# Designing a minibinder against YceD

The target is the large ribosomal RNA subunit accumulation protein YceD from Succinivibrionaceae.

Target sequence: MQKVKIPQKVDPRYTAAKRLDYVGIIPKEKLERLQGIVEEIVEDAEVRLTFGVDLQGITAIEGSVGTAVKCVCQRCGELFDLKLNSEIRYTPDLKKVEELGLEDLYDYVEVDEFGEVDLYQILEDELILSLPSSPRHEDADCPEGGKEWVAGEFIEPEKANPFAVLSKLKSK

Starting binder: QKTEAKRERRLQRLKEQMKQIKKYYDKNPFSSAVARQNKEIIRAIIKILLRRQKRRLKKKKASSQ

In silico complex, binder last:
Amino acid sequence: MQKVKIPQKVDPRYTAAKRLDYVGIIPKEKLERLQGIVEEIVEDAEVRLTFGVDLQGITAIEGSVGTAVKCVCQRCGELFDLKLNSEIRYTPDLKKVEELGLEDLYDYVEVDEFGEVDLYQILEDELILSLPSSPRHEDADCPEGGKEWVAGEFIEPEKANPFAVLSKLKSK
Amino acid sequence: QKTEAKRERRLQRLKEQMKQIKKYYDKNPFSSAVARQNKEIIRAIIKILLRRQKRRLKKKKASSQ
């Protein structure tokens, strides 16, 4: 099946009243902030969104966004593929969720002066927020995963490094 | 309540990570590509978290007036 672009902006209250779903993509070329952070975005972002209103009148935007990117591995310095995925549950109804004690179940989304949300912005935010701050291979997939004891590199004095300080105590 | 505390803890951890990266990697050009990527990731996440925090506080102020 051909995948279609989701709309960039929607009125979440109108869309939720109609209980509409969106299944489609954000073209990777539109993910400009993420492109500035990672080495490459490998595929278009895949998006699934469900809009609805619950019995308590809370407007909800639920679903997921995912893509794949190439990052520089923190351990070995080589490029590797990293899958990003985020589950979302948003509402414009901050006051109502607070009154009902439900603020732990929903994230707030601000509507603009026209009553719309920018879906591309919030979904790109979610992809960025799903990035690890120090990306690296799984240990089994990394060329340096089991090689930190290589004699030449062990001999050289190691500078103080807060990310590696505990590894110096592993002399079993 | 738990969600807001979780966001604040993440924000504080990221700020501390940025301080450590600047302290150690800006003095040592050894891993410039790795340091640049880490700084860009942390900066971008902090920017989003701070923007979201500001929007929530603005909304709460408007509701109380």
């Amino acid at each position: 099946m051909q995948k279609v672009k989701i709309p960039q902006k929607v009125d979440p209250r109108y869309t939720a009243a109609k209980r509409l779903d969106y299944v489609g993509i954000i073209p990777k070329e539109k993910l400009e902030r993420l492109q500035g952070i990672v080495e490459e975005i490998v595929e278009d972002a895949e998006v699934r969104l469900t809009f609805g209103v619950d019995l308590q009148g809370i407007t909800a935007i639920e679903g997921s966004v995912g893509t794949a990117v190439k990052c520089v591995c923190q351990r070995c310095g080589e490029l590797f593929d990293l899958k990003l995925n985020s589950e979302i549950r948003y509402t414009p109804d901050l006051k109502k969720v607070e009154e009902l004690g439900l603020e732990d179940l929903y994230d707030y989304v601000e509507v603009d002066e026209f009553g719309e949300v920018d879906l591309y912005q919030i979904l790109e935010d979610e992809l960025i927020l799903s990035l690890p701050s120090s990306p690296r291979h799984e240990d089994a997939d990394c060329p340096e995963g089991g090689k930190e004891w290589v004699a030449g590199e062990f001999i050289e004095p190691e500078k103080a490094n807060p990310f590696a300080v505990l590894s110096k105590l592993k002399s079993k | 309540q738990k969600t807001e505390a979780k966001r604040e803890r993440r924000l504080q951890r990221l700020k501390e990570q940025m301080k450590q990266i600047k302290k150690y990697y800006d003095k040592n050009p050894f891993s410039s590509a790795v340091a640049r990527q880490n700084k860009e990731i942390i900066r971008a996440i902090i920017k989003i978290l701070l923007r979201r925090q500001k929007r929530r506080l603005k909304k709460k102020k408007a509701s109380s007036q």

Every structure and binding outcome here is a computed prediction, and none has been tested experimentally.

## The middle of helix 2 and its surroundings

The first design changes binder lysine 2 to serine, alanine 44 to glutamine and arginine 51 to glutamate. Lys2, in helix 1, grazes target Asp104. In helix 2, Ala44 rests on target Ile37, while Arg51 pairs with target Asp125 but sits near the like-charged Arg33.

Together, these neither help nor hurt predicted binding, so the starting binder remains the working design. Ser2 and Gln44 keep the old contacts, and Glu51 finds no lasting partner. Losing an attraction and a repulsion together may roughly cancel out.

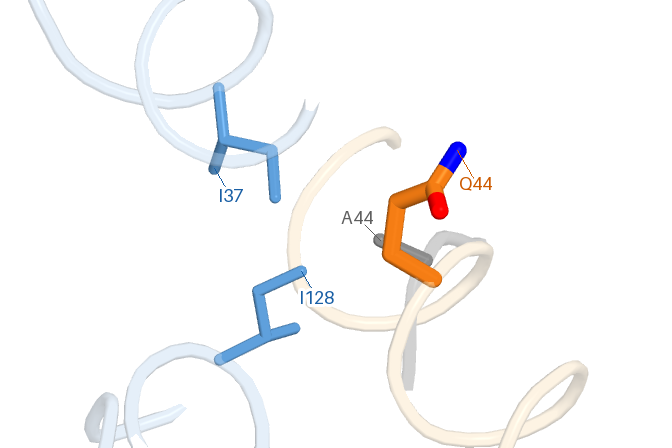
Alanine 44 to glutamine near target Ile37 and Ile128, with the old side chain gray, the new one orange and target residues blue. Throughout, dashed lines are the polar contacts of just the one model drawn; the text goes by what most predictions agree on, which may be fewer bonds.

Next is binder isoleucine 48 to valine. Ile48 lies against Asp125, Ile128 and Leu129 on a target helix. The prediction flags this as probably making no difference to affinity, and Ile48 stays. Valine reaches the same residues, so a slightly smaller branched hydrophobe seems sufficient.

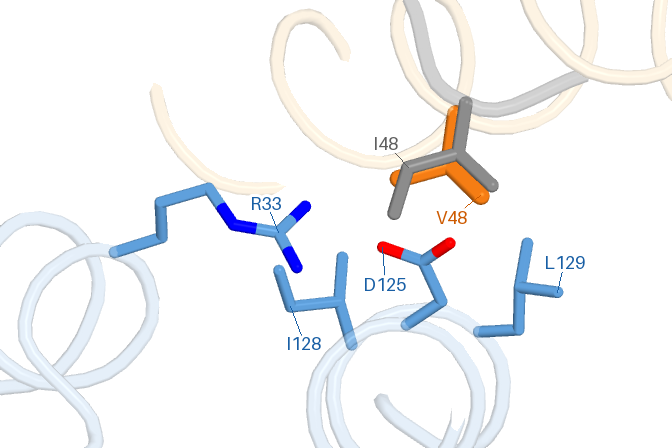
Isoleucine 48 to valine beside target Asp125, Ile128 and Leu129.

Binder lysine 2 to tyrosine comes with glutamine 17 to asparagine and arginine 52 to leucine. Lys2 skims target Asp104, Gln17 hydrogen bonds to target Ser133, and Arg52 has a hydrogen bond to target Tyr90 and a salt bridge to Glu126.

This combination strongly disfavors binding in the model and is dropped. No reliable docking emerges, leaving no new contacts to inspect. Leucine cannot make either of arginine's polar interactions, which is a plausible but unproven cause.

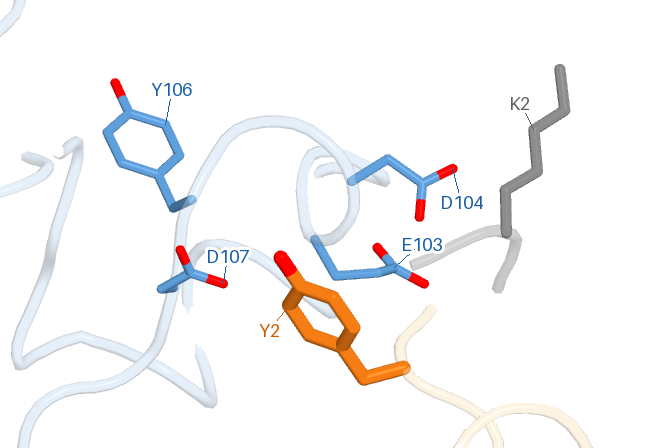
Lysine 2 to tyrosine, laid onto the earlier design's pose near target Glu103, Asp104, Tyr106 and Asp107.

Another design changes binder isoleucine 41 to tyrosine, alanine 44 to isoleucine and arginine 55 to phenylalanine. Ile41 nestles among target Ile37, Leu131, Ser133 and Pro135. Ala44 also touches Ile37, and Arg55 forms a salt bridge with target Glu110.

Checked computationally, this looks like a major downgrade, and it is discarded. The binder has no trustworthy placement. Since the larger Gln44 was tolerated, tyrosine crowding the pocket at 41 is a reasonable suspect, though no mutation is isolated.

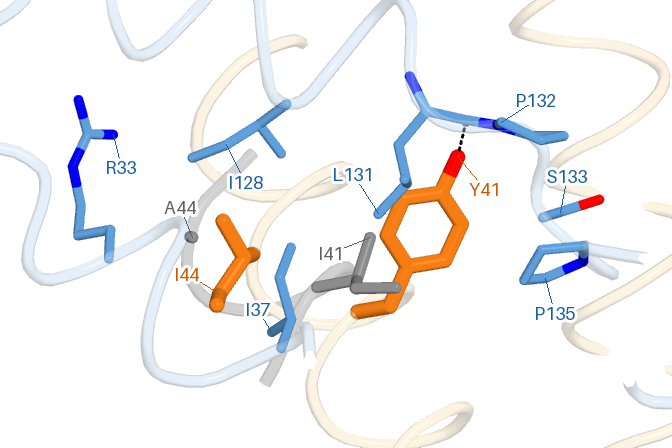
Isoleucine 41 to tyrosine and alanine 44 to isoleucine, with target Ile37, Leu131, Ser133 and Pro135.

Binder isoleucine 41 to valine is combined with arginine 52 to valine and lysine 59 to isoleucine. Ile41 fills the pocket just described, Arg52 holds target Tyr90 and Glu126, and Lys59 lies across target Leu94 and Tyr108.

Against the working design, predicted binding is diminished, so none is kept. The binder shifts: Val41 no longer reaches Pro135, Val52 has no stable partner, and Ile59 retains only Leu94. Binder Ile42 and Ile45 also lose packing, suggesting that the whole helix sits less snugly.

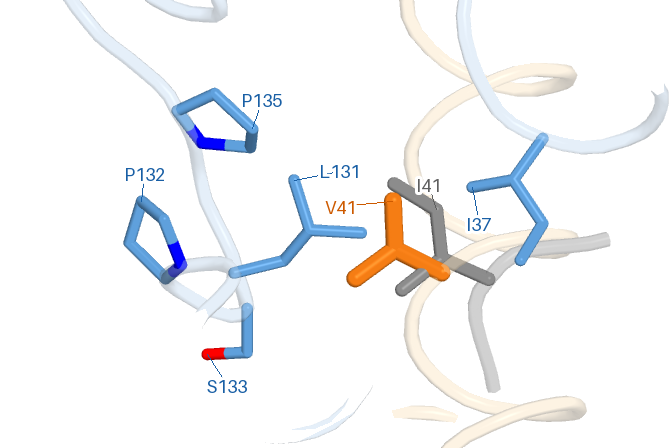
Isoleucine 41 to valine among target Ile37, Leu131, Ser133 and Pro135.

Binder lysine 59 to alanine, on its own, trims the side chain spanning target Leu94 and Tyr108. Binding is expected to be neither stronger nor weaker, and Lys59 stays. Alanine still touches Tyr108 but gives up Leu94. Position 59 appears forgiving, which points suspicion for the previous result toward 41 and 52.

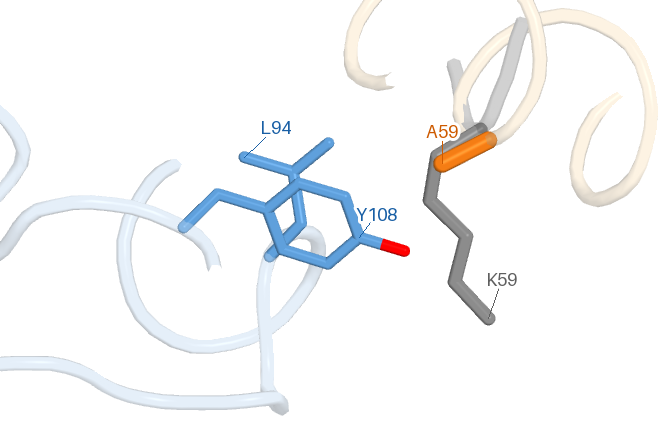
Lysine 59 to alanine beside target Leu94 and Tyr108.

The next design changes binder glutamine 20 to serine, glutamate 40 to tryptophan and isoleucine 48 to histidine. Gln20 has no regular target partner, Glu40 brushes target Ile37, and Ile48 covers target Asp125, Ile128 and Leu129.

These hurt predicted binding badly and are left behind. The model cannot place the binder with confidence. A polar ring may suit the greasy Ile128 and Leu129 surface poorly, where isoleucine and valine both fit, but the bulk of Trp40 could also be responsible.

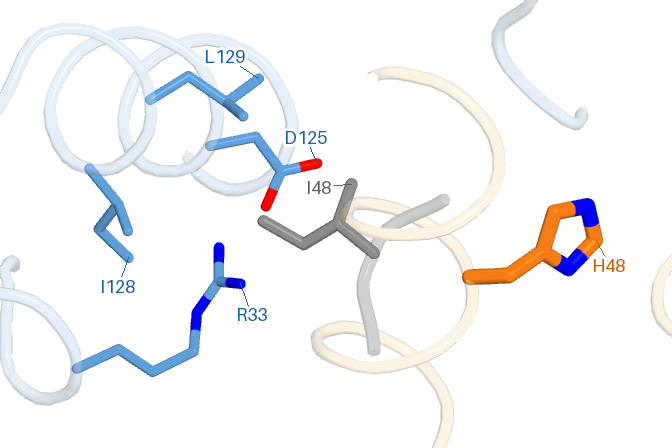
Isoleucine 48 to histidine near target Arg33, Asp125, Ile128 and Leu129.

## Along helix 2 and out to the edges

Binder isoleucine 45 to methionine comes with arginine 55 to glutamate and serine 63 to isoleucine. Ile45 sits on target Ile128 and Leu129, Arg55 pairs with target Glu110, and Ser63 just reaches target Lys95.

The prediction flags a likely affinity gain, and this becomes the working design. Met45 contacts Leu129 and Leu131, while Ile63 lies against Leu94 and Lys95. Glu55 puts a like charge beside Glu110, but binder Lys58 now forms a salt bridge there. Methionine's flexible reach and the added nonpolar surface at 63 could each help, though the credit belongs to the set.

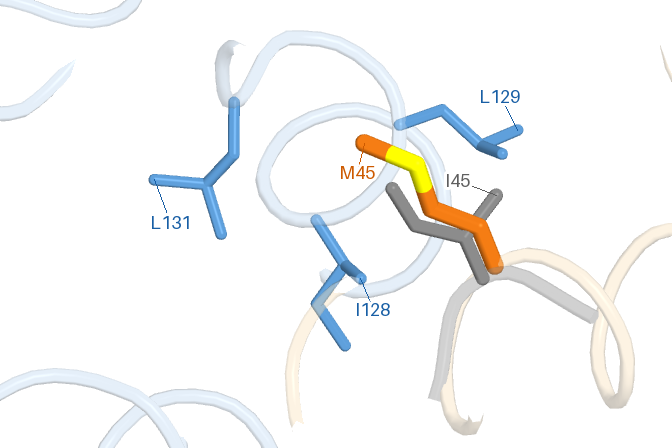
Isoleucine 45 to methionine against target Ile128, Leu129 and Leu131.

Binder serine 32 to threonine alters the loop between the helices, where Ser32 makes no persistent target contact. Its influence on modelled binding is neutral, and it is not adopted. Threonine is equally unengaged, so the extra methyl group probably has nothing to meet.

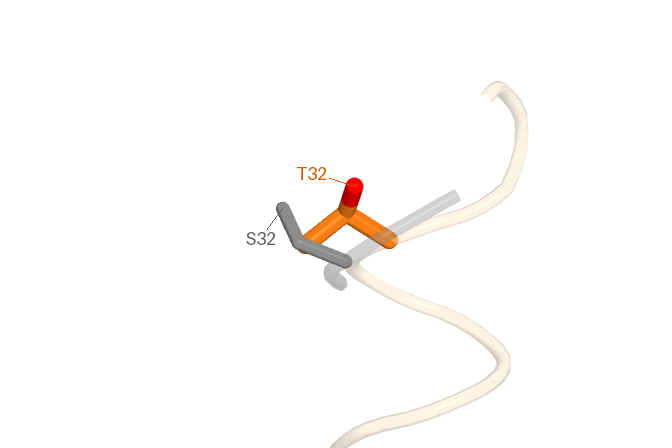
Serine 32 to threonine, with no target residue close enough to draw.

Binder lysine 58 to isoleucine replaces the new salt bridge partner of target Glu110. Computationally this looks like a wash, so Lys58 remains. Ile58 does not engage the target, suggesting that the bridge adds little, as is common for charge pairs exposed to water.

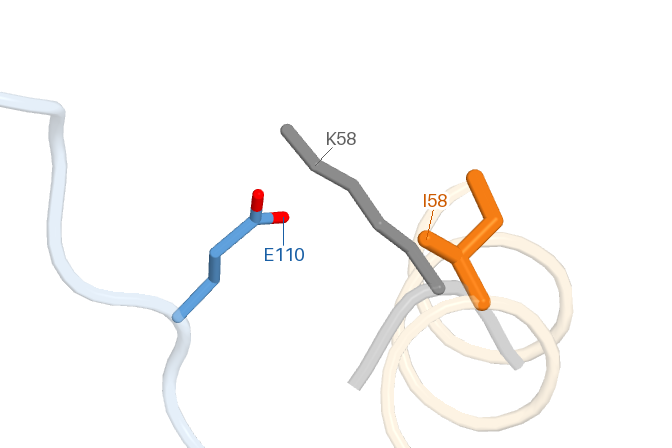
Lysine 58 to isoleucine near target Glu110.

Binder glutamine 1 to glutamate, lysine 2 to tyrosine and arginine 52 to histidine go in together. Gln1 and Lys2 are free of the target here. Arg52 leans on and hydrogen bonds to target Tyr90, with salt bridges to Asp125 and Glu126.

Compared with the working design, predicted binding is essentially unchanged, and the mutations are not kept. Glu1 stays free, Tyr2 grazes target Asp104, and His52 touches and hydrogen bonds to Asp125. A polar partner for this acidic patch may be enough, which leucine and valine could not supply. Tyr2 also now looks an unlikely cause of the earlier loss.

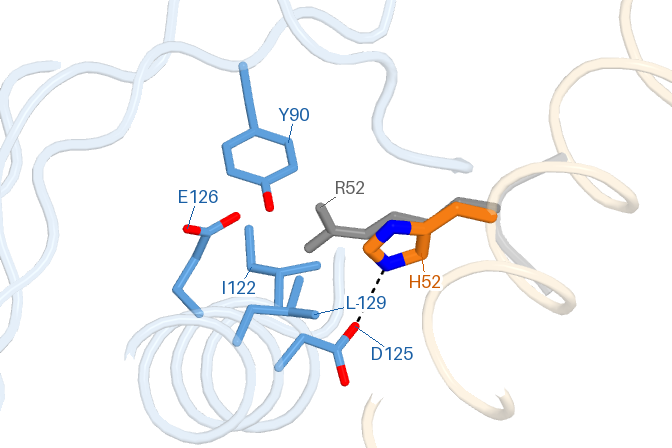
Arginine 52 to histidine near target Tyr90, Asp125 and Glu126.

## The start of helix 2 and the face of helix 1

Binder valine 34 to proline changes a residue near the start of helix 2 that rests against target Gln74. Binding is expected to be stronger, and Pro34 joins the working design.

The pose shifts, with proline contacting both Val72 and Gln74 and making a backbone hydrogen bond to Gln74. Binder Asn38 gains a hydrogen bond to the backbone of target Ser133. Proline is often comfortable in a helix's first turn, and its rigidity may seat this end more closely.

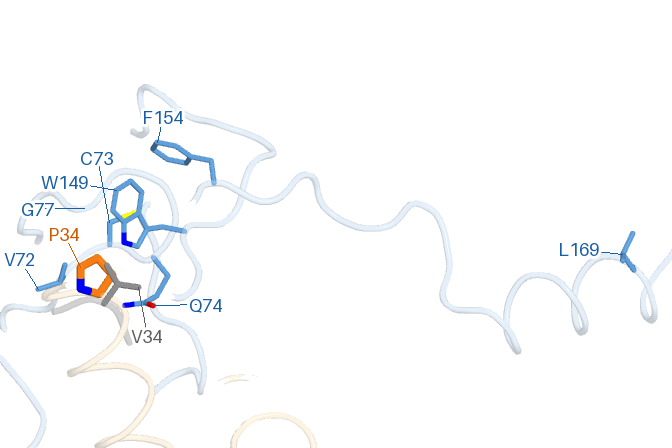
Valine 34 to proline beside target Val72, Cys73 and Gln74.

Binder leucine 14 to isoleucine changes a helix 1 residue that only skims target Ser133. This hurts predicted binding, so Leu14 stays.

Ile14 grazes target Leu166 instead, and the binder moves. Hydrogen bonds disappear from binder Thr3 to target Asp104, Arg10 to the target Leu129 backbone, and Gln17 to target Ser133, while Thr3 moves to target Leu105 and Tyr106. Branching next to the backbone may disturb how helix 1 sits, even from a position with little direct contact.

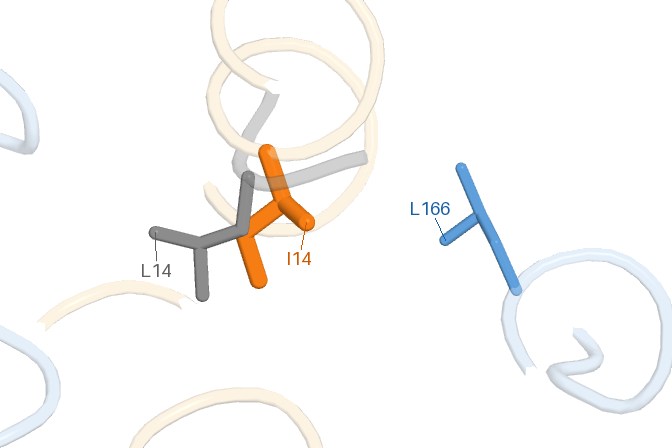
Leucine 14 to isoleucine near target Leu166, with the old binder laid onto the new pose.

## Around target Asp125 and the binder's two ends

Binder isoleucine 48 to valine returns on the current background, where Ile48 still covers target Asp125, Ile128 and Leu129. The prediction flags little or no effect on affinity, and Ile48 is retained. Valine keeps those contacts, although binder Met45 loses target Leu131. Either branched side chain again seems adequate.

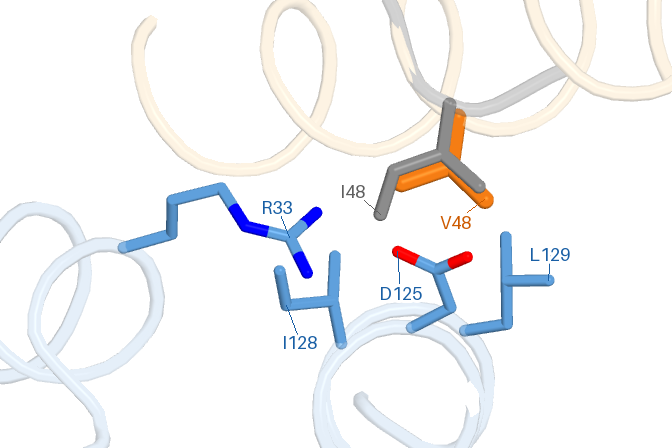
Isoleucine 48 to valine with target Arg33, Asp125, Ile128 and Leu129.

The next design changes binder alanine 33 to leucine, isoleucine 48 to valine and arginine 52 to glycine. Ala33 touches target Val72, Ile48 covers its usual patch, and Arg52 engages target Tyr90, Asp125 and Glu126.

The set heavily disfavors predicted binding and is dropped. No dependable complex emerges. Val48 alone was harmless, so the other mutations are the likelier causes: glycine removes the polar contacts and tends to destabilize helices, while leucine may crowd Val72.

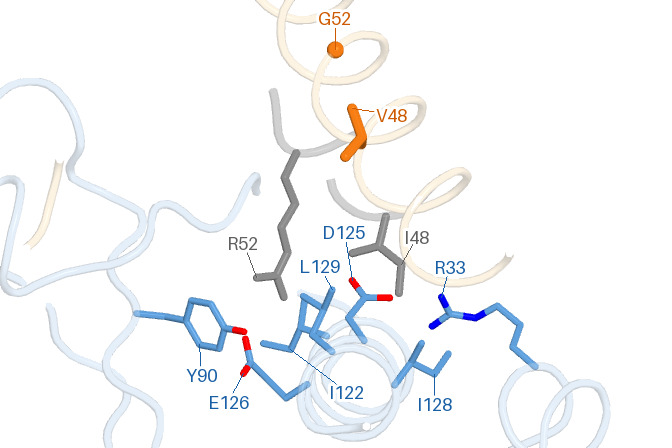
Arginine 52 to glycine and isoleucine 48 to valine, laid onto the earlier design's pose near target Tyr90, Asp125, Glu126 and Leu129.

Binder isoleucine 63 to aspartate puts a charge where Ile63 meets target Leu94 and Lys95. In the calculation it comes out about even, and Ile63 stays. Asp63 keeps only Lys95, while binder Arg56 picks up Leu94. A hydrophobe at 63 therefore seems unnecessary for holding the earlier gain.

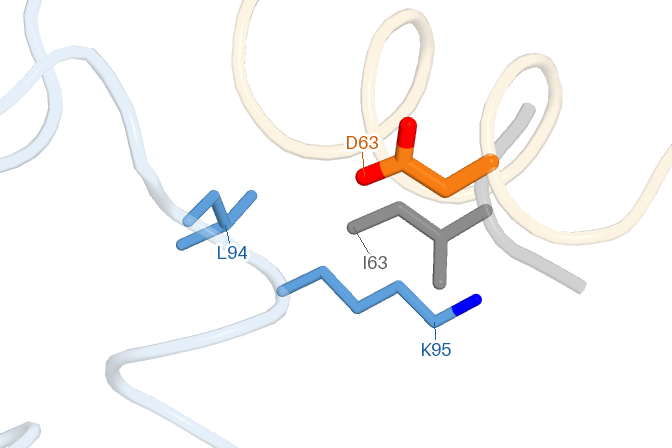
Isoleucine 63 to aspartate beside target Leu94 and Lys95.

Binder threonine 3 to valine removes the hydroxyl from a residue that hydrogen bonds to target Asp104. Predicted binding matches the working design, which keeps Thr3. Valine rests against Glu103 and Asp104, and the hydrogen bonds from binder Arg10 and Gln17 vanish too. Their loss is tolerated here, so it probably does not fully explain the Ile14 result.

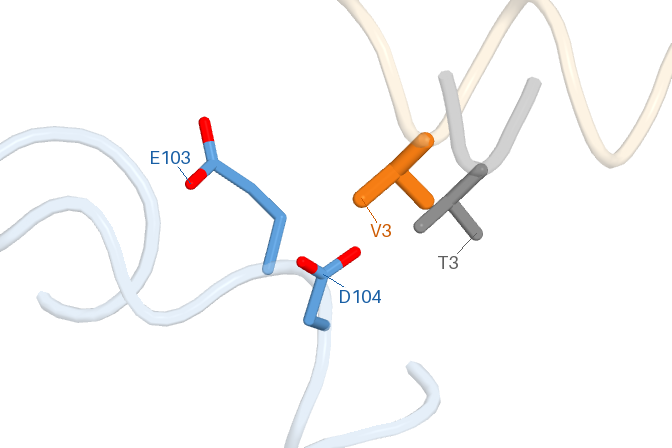
Threonine 3 to valine beside target Glu103 and Asp104.

Binder arginine 51 to alanine removes the side chain that pairs with target Asp125 close to target Arg33. Binding is expected to stay about the same, and Arg51 is kept. Ala51 loses touch with the target, and binder Arg52 also gives up its Asp125 bridge. As with Glu51, relief from the repulsion may offset the lost attraction.

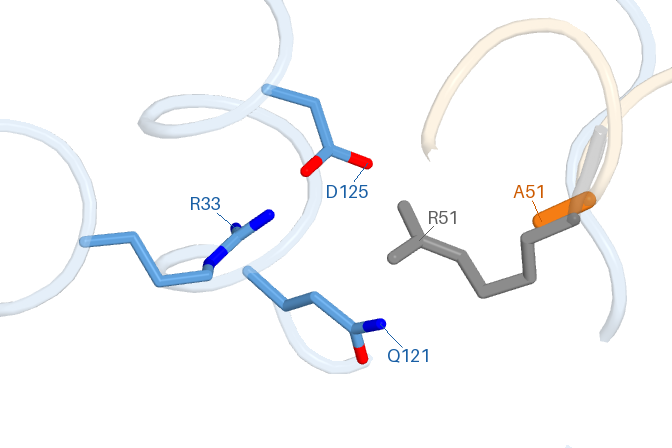
Arginine 51 to alanine near target Arg33, Gln121 and Asp125.

## The interface as a whole

The best design overall carries valine 34 to proline, isoleucine 45 to methionine, arginine 55 to glutamate and serine 63 to isoleucine. It is predicted to bind better than the starting binder, with a confidently modelled interface.

Final binder: QKTEAKRERRLQRLKEQMKQIKKYYDKNPFSSAPARQNKEIIRAMIKILLRRQKERLKKKKAISQ

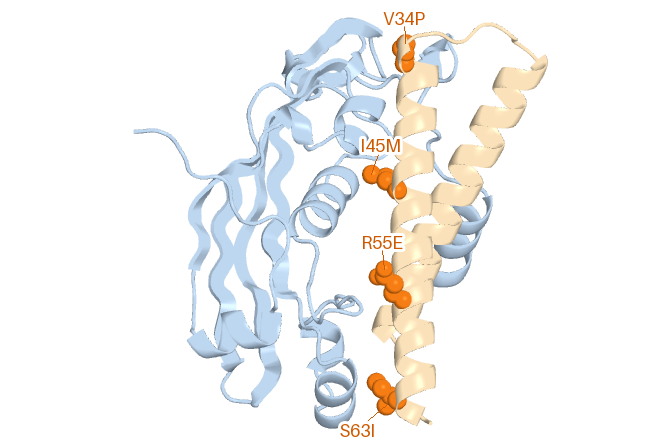
The whole final complex, with the target pale blue, the binder pale orange and side chains that differ from the start as orange spheres.

The predictions favor a helix that lays medium-sized hydrophobes along target Ile37, Ile128, Leu129, Leu131 and Pro135. On the binder, that means isoleucine at 41, methionine at 45, and isoleucine or valine at 48, with Leu49 alongside. At the start of this helix, they favor proline at 34 against target Val72 and Gln74, the only gain traced to a single mutation. Binder Gln37 and Asn38 add hydrogen bonds to the target backbone nearby.

At binder position 52, they favor a polar side chain, arginine or histidine, facing target Tyr90, Asp125 and Glu126. Binder positions 3, 32, 51, 58, 59 and 63 each tolerate the single mutations tried, so their contacts, where present, appear secondary.

The predictions argue against isoleucine in place of binder Leu14. They also argue against tyrosine or valine at 41, histidine at 48, and leucine, valine or glycine at 52, though these warnings are less certain because each was tested only alongside other mutations.